# Substitutions in a minibinder against the putative oxidoreductase YdbC

Target, putative oxidoreductase YdbC: MPALEFTFPGPDGPTINRMGFGAMRVCGPNVWGMPEDPESARPLLRRVVELGVDFIDTADAYGPGTSEQLLAEALHPYPKGLIIATKGGLLRPPDKSWQRDARPEYLQAACEASLERLKVECIDLYQLHAPDESVRFEDSVKALARLREQGKVRMVGLSNVSVAQLEVASEIVPIVSVQNRFNLGDQKHADVLAACHRQGIAFLPWYPLGSGELTKSGAAAAAVAGELGVTPGQVALAWLLHLSPVVVPIPGTSKIAHLEQNLAAAQIQLSDAQMTRLGGVQLG

Starting minibinder, 65 residues: MYDDDKEDEFGMTLAVKVQFLRAMFGGSDEEFIDYLRDVARNLGITPEQYEAARQQMKREIRRRR

Predicted complex (target, then binder):
């Protein structure tokens, strides 16, 4: 049975349940604006916390601003122990596209706007959403370090980075998390996961349920799901939890029944044989 | 349980999904095109849709230069 809690590095690092919640899907289509039924979003978010989730991932790009606003509307004043992670460094122009902007002055302004939307004086975990090739990577990381020194951010994380970038960033400021794409069907960033495992840094897989039924990994998940009497998506989440104690899945949904199913995946025990059939890096 | 495939896709058109994935990818444009080829089946992308996405990326690269 894999460990069910993760403790962030550092002398006062908080402890969380390893099944988190991703707040990207509380927005409208294309991750733009309010959902079609905004009156259902706030009760869903309250239910997340009621069910024991204490780690929620969002970003200013989700909406933009909408996900952060909904979190504050539903949950503020926040329960003790709840960790809210947000991000800066992506813009949402009016055509609903996604653009990078990791300039230090933009990151400063983005963080301050997130503080206001979330109604906090300090963000628990602030992540560089993606490197911006038009900006020196070190300068973006130094901007996050400055935000931490100013007391506007408690912990710093990265998203969509390589091992080399994690190493560079770690020389500038303590890094506690990396959020990269990772699932049964896409393990390109297994080297980043291994680095996080060795360093005790949280690895937050985004798009954790992206395997299709027609892939080899999707077929294996369906077979294991049949053996266990659970769903393939629950197997995918359980697989992530079994890879390493540093993996913190952040599945998202707009539906309470799916939220409950995602959380139940933490109770699934996968045998060594089942893990072998599913594949991937076995680290812990 | 995670959501069905419609909620996982967030209702994105192919063009928006490619833009979303490109924004999240930390490598070069050329590396992204190769990456997209490798994962197209996992994304539910047909060979025709992949070729359209590849041509979209080539046009966007030319505009930036």
């Amino acid at each position: 049975m894999p460990a069910l809690e993760f403790t962030f590095p550092g002398p006062d690092g908080p402890t969380i349940n390893r099944m988190g919640f991703g707040a990207m899907r509380v927005c409208g289509p294309n991750v733009w604006g309010m959902p079609e039924d905004p009156e259902s979003a706030r009760p869903l978010l309250r239910r997340v916390v009621e069910l024991g989730v204490d780690f929620i991932d969002t970003a200013d790009a989700y909406g933009p601003g909408t996900s952060e606003q909904l979190l504050a509307e539903a949950l503020h004043p926040y329960p003790k122990g709840l960790i809210i992670a947000t991000k800066g460094g992506l813009l949402r122009p009016p055509d609903k596209s996604w653009q990078r902007d990791a300039r230090p002055e933009y990151l400063q302004a983005a963080c301050e706007a997130s503080l206001e939307r979330l109604k906090v004086e300090c963000i628990d975990l602030y992540q560089l959403h993606a490197p911006d090739e038009s900006v020196r990577f070190e300068d973006s990381v130094k901007a996050l370090a400055r935000l931490r020194e100013q007391g506007k951010v408690r912990m710093v994380g990265l998203s969509n980075v390589s091992v080399a970038q994690l190493e560079v960033a770690s020389e500038i400021v303590p890094i506690v998390s990396v959020q990269n794409r990772f699932n049964l069907g896409d393990q390109k960033h297994a080297d980043v996961l291994a680095a996080c495992h060795r360093q005790g840094i949280a690895f937050l897989p985004w798009y954790p349920l992206g395997s299709g039924e027609l892939t080899k990994s999707g077929a294996a998940a369906a077979a294991v799901a049949g053996e266990l009497g659970v769903t393939p998506g629950q197997v995918a989440l359980a697989w992530l939890l079994h890879l390493s104690p540093v993996v913190v899945p952040i599945p998202g949904t707009s539906k309470i029944a799916h939220l409950e199913q995602n959380l139940a995946a933490a109770q699934i025990q996968l045998s060594d044989a089942q893990m072998t059939r599913l594949g991937g890096v076995q680290l812990g | 349980m995670y959501d069905d495939d419609k909620e996982d896709e967030f209702g994105m058109t192919l063009a928006v999904k490619v833009q979303f994935l490109r924004a999240m990818f930390g490598g070069s444009d050329e590396e992204f095109i190769d990456y997209l080829r490798d994962v197209a089946r996992n994304l539910g992308i047909t060979p025709e849709q992949y070729e359209a996405a590849r041509q979209q990326m080539k046009r966007e690269i030319r505009r930036r230069r």

The site is built largely from target loops. Binder F20, A23 and M24, on helix 1, lie against a surface formed by target M24, L90, W98, H129, N160 and W206. The binder's N-terminal loop runs past target R25, while Y35 on its second helix hydrogen-bonds to target R181 and D186. All structures and binding effects described here are predicted by computation, and none is measured.

Each round makes one substitution in the template, the best design up to that point.

## Round 1: D3N

Predicted binding is essentially unchanged by D3N. Binder D3, in the N-terminal loop, rests against target H258, whereas the neutral asparagine finds no lasting partner. Neither that contact nor the negative charge appears to matter much, and the starting design remains the template.

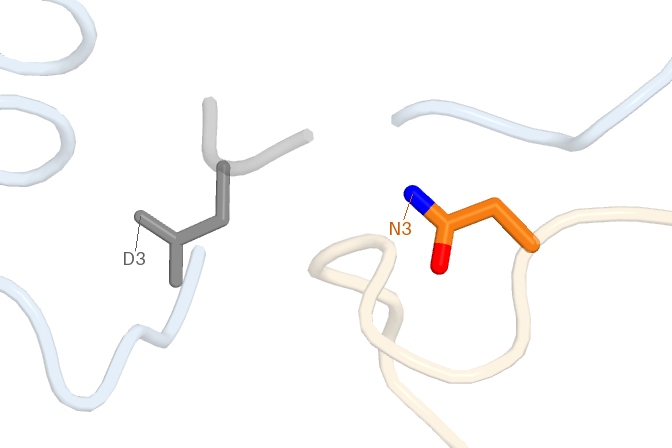
D3N, with the old binder overlaid on the new pose, the old side chain in gray and the new in orange; target residues, blue in other close-ups, are too distant to be drawn. Here and below, any dashes link polar atoms that lie close in one sampled model; a bond that most other predictions lack is treated as absent in the text.

## Round 2: M1V

M1V comes out level with the template in the prediction. Neither the flexible methionine nor the shorter, branched valine holds a stable contact with the target here, which probably explains the indifference. M1 is retained.

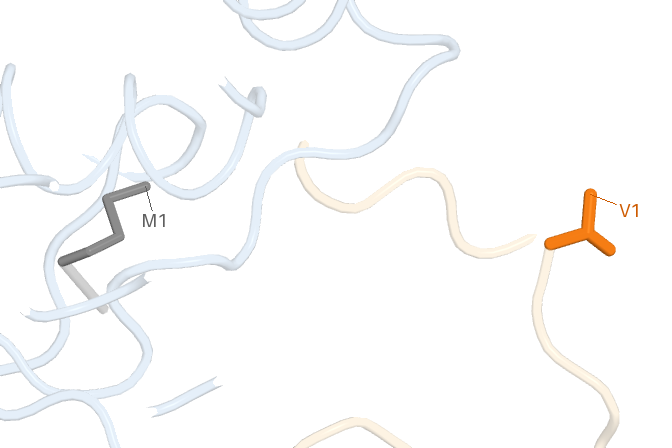
M1V, with the old binder overlaid on the new pose and no target residue near enough to show.

## Round 3: G26Q

The G26Q variant outperforms the template in silico. Binder G26, in the loop after helix 1, only grazes target R100 and N160. Glutamine packs against target P131 and hydrogen-bonds to target Q165 and the backbone of N160. Its long side chain and terminal amide plausibly reach polar partners that are out of range for glycine.

Contacts also shift elsewhere and may contribute. Binder M12 now lies against target N30 and V31, and binder T13 gains a hydrogen bond to N30, while binder M24 loses its packing with target W98. G26Q is carried forward.

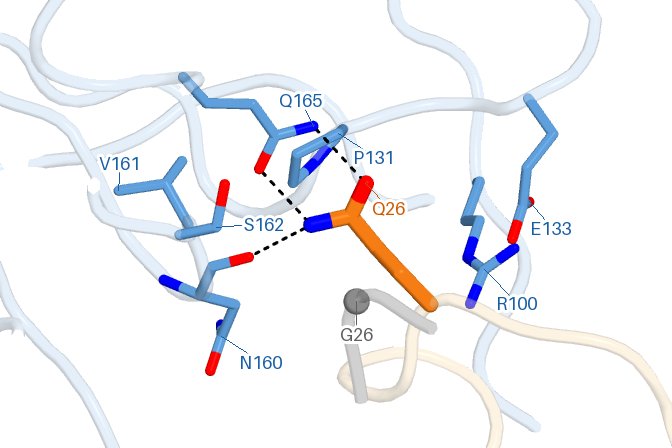
G26Q among target residues including R100, P131, E133, N160 and Q165.

## Round 4: F10L

By the score, F10L is about equal to the template. Binder F10, in the N-terminal loop, contacts target M24, W206 and Y207. Leucine keeps M24 and Y207 but gives up W206, and binder F20 also loses touch with target M24. A smaller hydrophobic side chain seems adequate despite these losses, but it offers no advantage, and F10 stays.

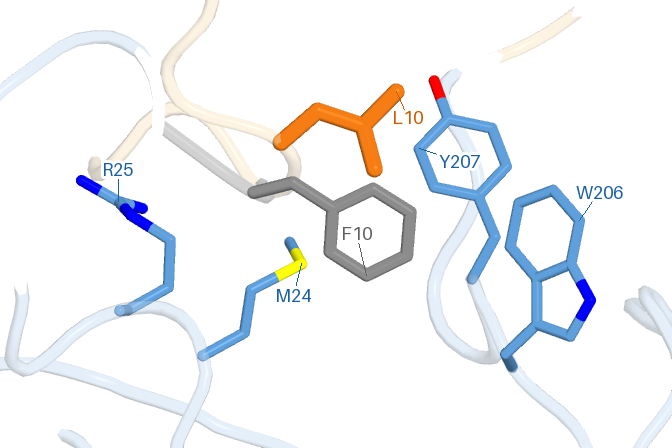
F10L beside target M24, R25, W206 and Y207.

## Round 5: A23G

Predicted binding is far weaker with A23G. In the template, binder A23 on helix 1 sits against target W98, and its backbone hydrogen-bonds to target R100. The glycine variant cannot be placed reliably on the target, so there are no new contacts to compare.

Glycine removes the methyl group that meets the tryptophan and also tends to destabilize helices. Either effect could account for the result. The template keeps A23.

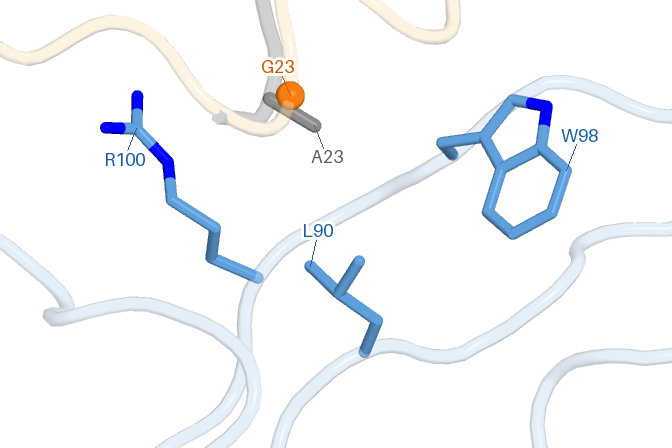
A23G with target L90, W98 and R100.

## Round 6: M24Y

M24Y comes out behind in the prediction. Binder M24, on helix 1, nestles among target L90, H129, N160 and W206. Tyrosine keeps all these neighbors and adds a hydrogen bond to H129, so the contacts alone do not explain the decline. One possibility is that a rigid ring with a polar hydroxyl fits this space less comfortably than a flexible methionine. The substitution is dropped.

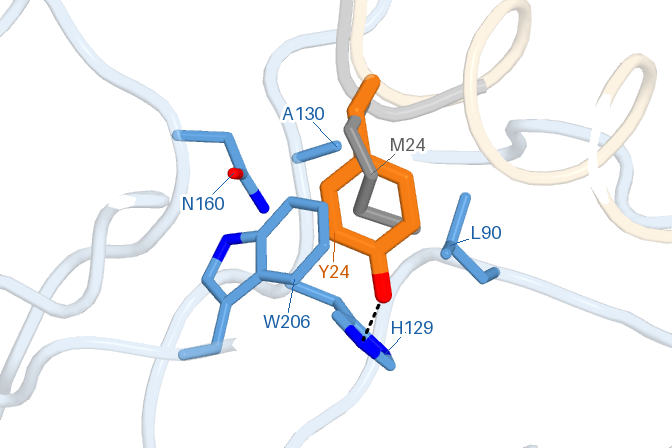
Binder M24Y with target L90, H129, A130, N160 and W206.

## Round 7: V39S

V39S is superior to the template by the score. Binder V39, on helix 2, makes only glancing contact with target R181 and D186, and serine merely brushes R181. Nearby, binder N42 gains a hydrogen bond to target N183.

The benefit may therefore be indirect, with the smaller residue letting its neighbor settle against the target. A hydroxyl may also suit these charged surroundings better than valine's methyl groups. V39S joins G26Q in the template.

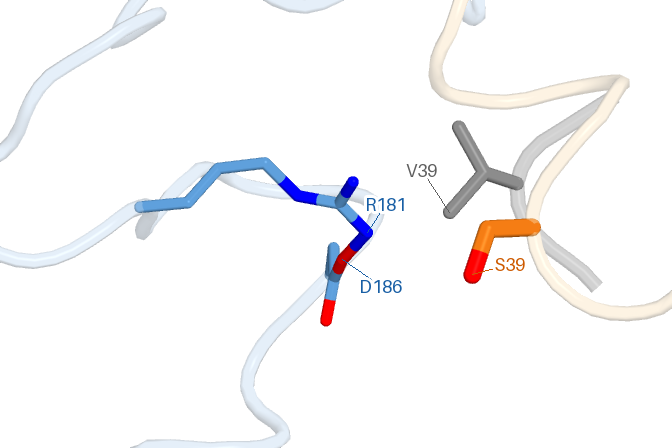
V39S near target R181 and D186.

## Round 8: T13N

T13N makes no appreciable difference to predicted binding. Binder T13, in the loop before helix 1, hydrogen-bonds to target N30 through both backbone and side chain, and asparagine keeps only the backbone bond. Meanwhile, the backbone of binder D8 gains a hydrogen bond to target R25, and binder E9 packs against target L209 and bonds to its backbone. These gains may offset the loss, or the lost bond may be worth little. T13 is retained.

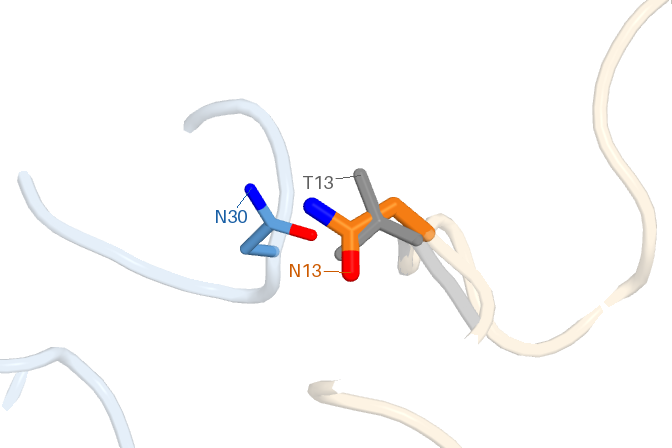
T13N next to target N30.

## Round 9: F10M

In silico, F10M performs much like the template. Binder F10 at this stage lies against target W206 and Y207. Methionine keeps only Y207, while binder E9 picks up a contact with target S211. Together with the leucine result, this suggests that position 10 accepts various hydrophobic side chains and does not require a ring. The template is unchanged.

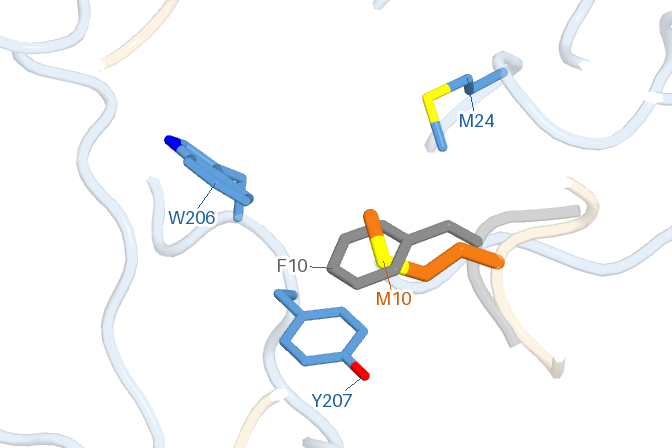
F10M with target M24, W206 and Y207.

## Round 10: G27N

G27N underperforms in silico by a wide margin. The backbone of binder G27, in the loop between the helices, hydrogen-bonds to target E133. Asparagine has no persistent contact with the target, and a new bond from the backbone of binder N42 to target S211 does not make up the difference.

Glycine allows close approaches and backbone angles that are harder for other residues, and the loop may rely on this to reach E133. G27 stays in place.

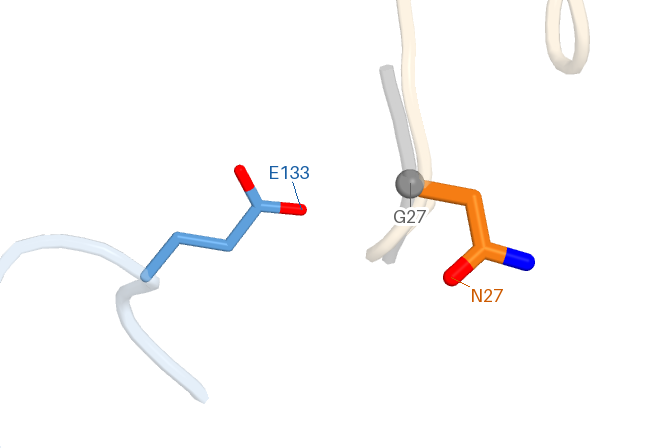
G27N and target E133.

## Round 11: Q19S

With Q19S, predicted binding is stronger. Binder Q19, on helix 1, rests against target S97. Serine preserves that contact and adds a hydrogen bond to the backbone of target W98, and binder V16 gains packing with target K96. The short side chain probably puts its hydroxyl at a suitable distance from the target backbone and lets the helix fit more snugly along this loop. The template now carries Q19S/G26Q/V39S.

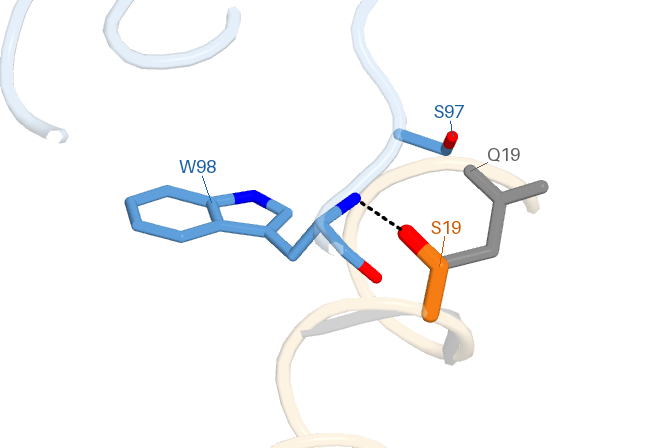
Q19S alongside target S97 and W98.

## Round 12: Y2R

Y2R comes out neither ahead nor behind in the prediction. Binder Y2 only skims target H258 in this template, and arginine forms no stable contact. As with positions 1 and 3, the tip of the chain appears to contribute little. Y2 is kept.

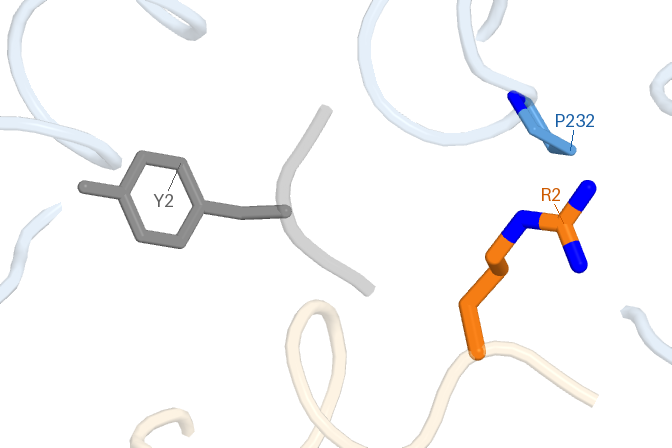
Y2R near target P232, with the old binder overlaid on the new pose.

## Round 13: F20Y

F20Y is on a par with the template by the score. On binder helix 1, phenylalanine and tyrosine both pack against target M24, W98 and W206. The shared aromatic ring presumably does the work, and the added hydroxyl is tolerated without gaining a hydrogen bond to the target. F20 remains.

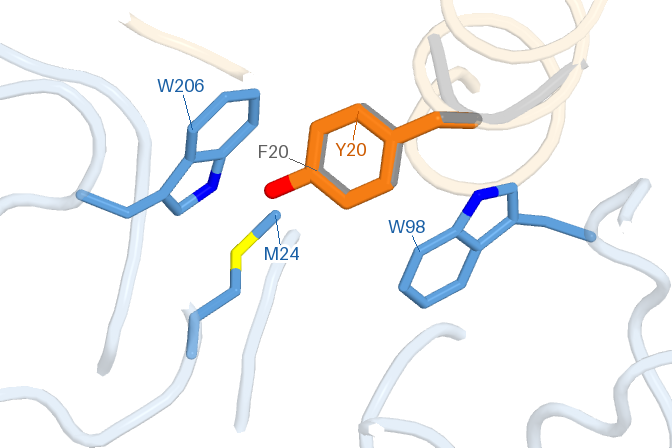
F20Y with target M24, W98 and W206.

## Round 14: T13N

Repeated on the template that includes S19, T13N again leaves predicted binding about the same. The side-chain hydrogen bond to target N30 disappears and the backbone bond persists. This time no contacts are gained elsewhere, which supports the view that the threonine's side-chain bond is dispensable. The substitution is not adopted.

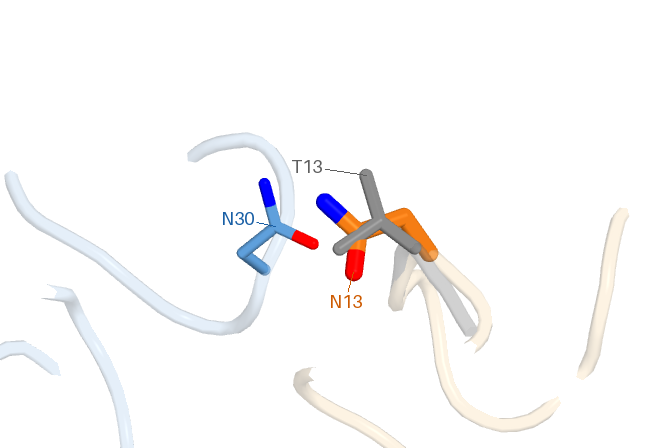
T13N shown with target N30.

## Final design: Q19S/G26Q/V39S

The best design in the series is the template from round 11. It is far superior to the starting design by the score, and its interface is predicted with confidence.

Final sequence: MYDDDKEDEFGMTLAVKVSFLRAMFQGSDEEFIDYLRDSARNLGITPEQYEAARQQMKREIRRRR

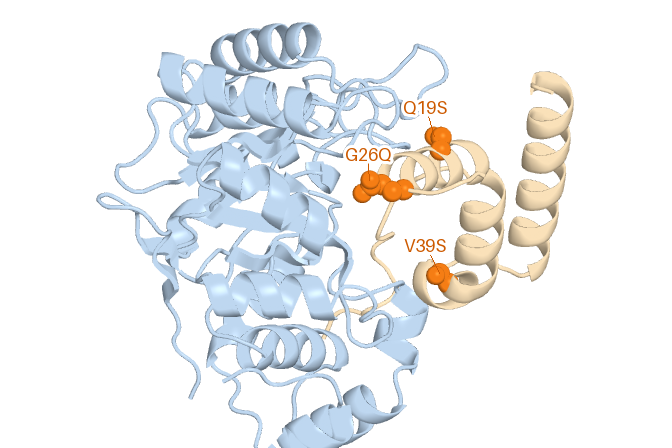
The whole final complex, with the target in pale blue, the binder in pale orange and the side chains introduced by Q19S/G26Q/V39S as orange spheres.

## What YdbC wants from a binder

The predictions favor a hydrophobic face on binder helix 1, set against target W98, W206 and their neighbors. This means an aromatic ring at position 20, alanine at 23 and methionine at 24. In the preceding loop, binder position 10 can meet target Y207 with phenylalanine, leucine or methionine, while M12 and the backbone at 13 engage target N30.

Around this core, the predictions favor polar side chains of suitable length. Serine at binder position 19 reaches the backbone of target W98, and glutamine at 26 extends to target N160 and Q165. Serine is preferred to valine at binder position 39, near target R181, where binder Y35 and N42 supply hydrogen bonds.

The substitutions to avoid, on these predictions, are above all glycine at binder position 23 and asparagine in place of glycine at 27. Tyrosine at 24 is also disfavored, despite its extra hydrogen bond. The changes tried at binder positions 1 to 3 have little predicted effect.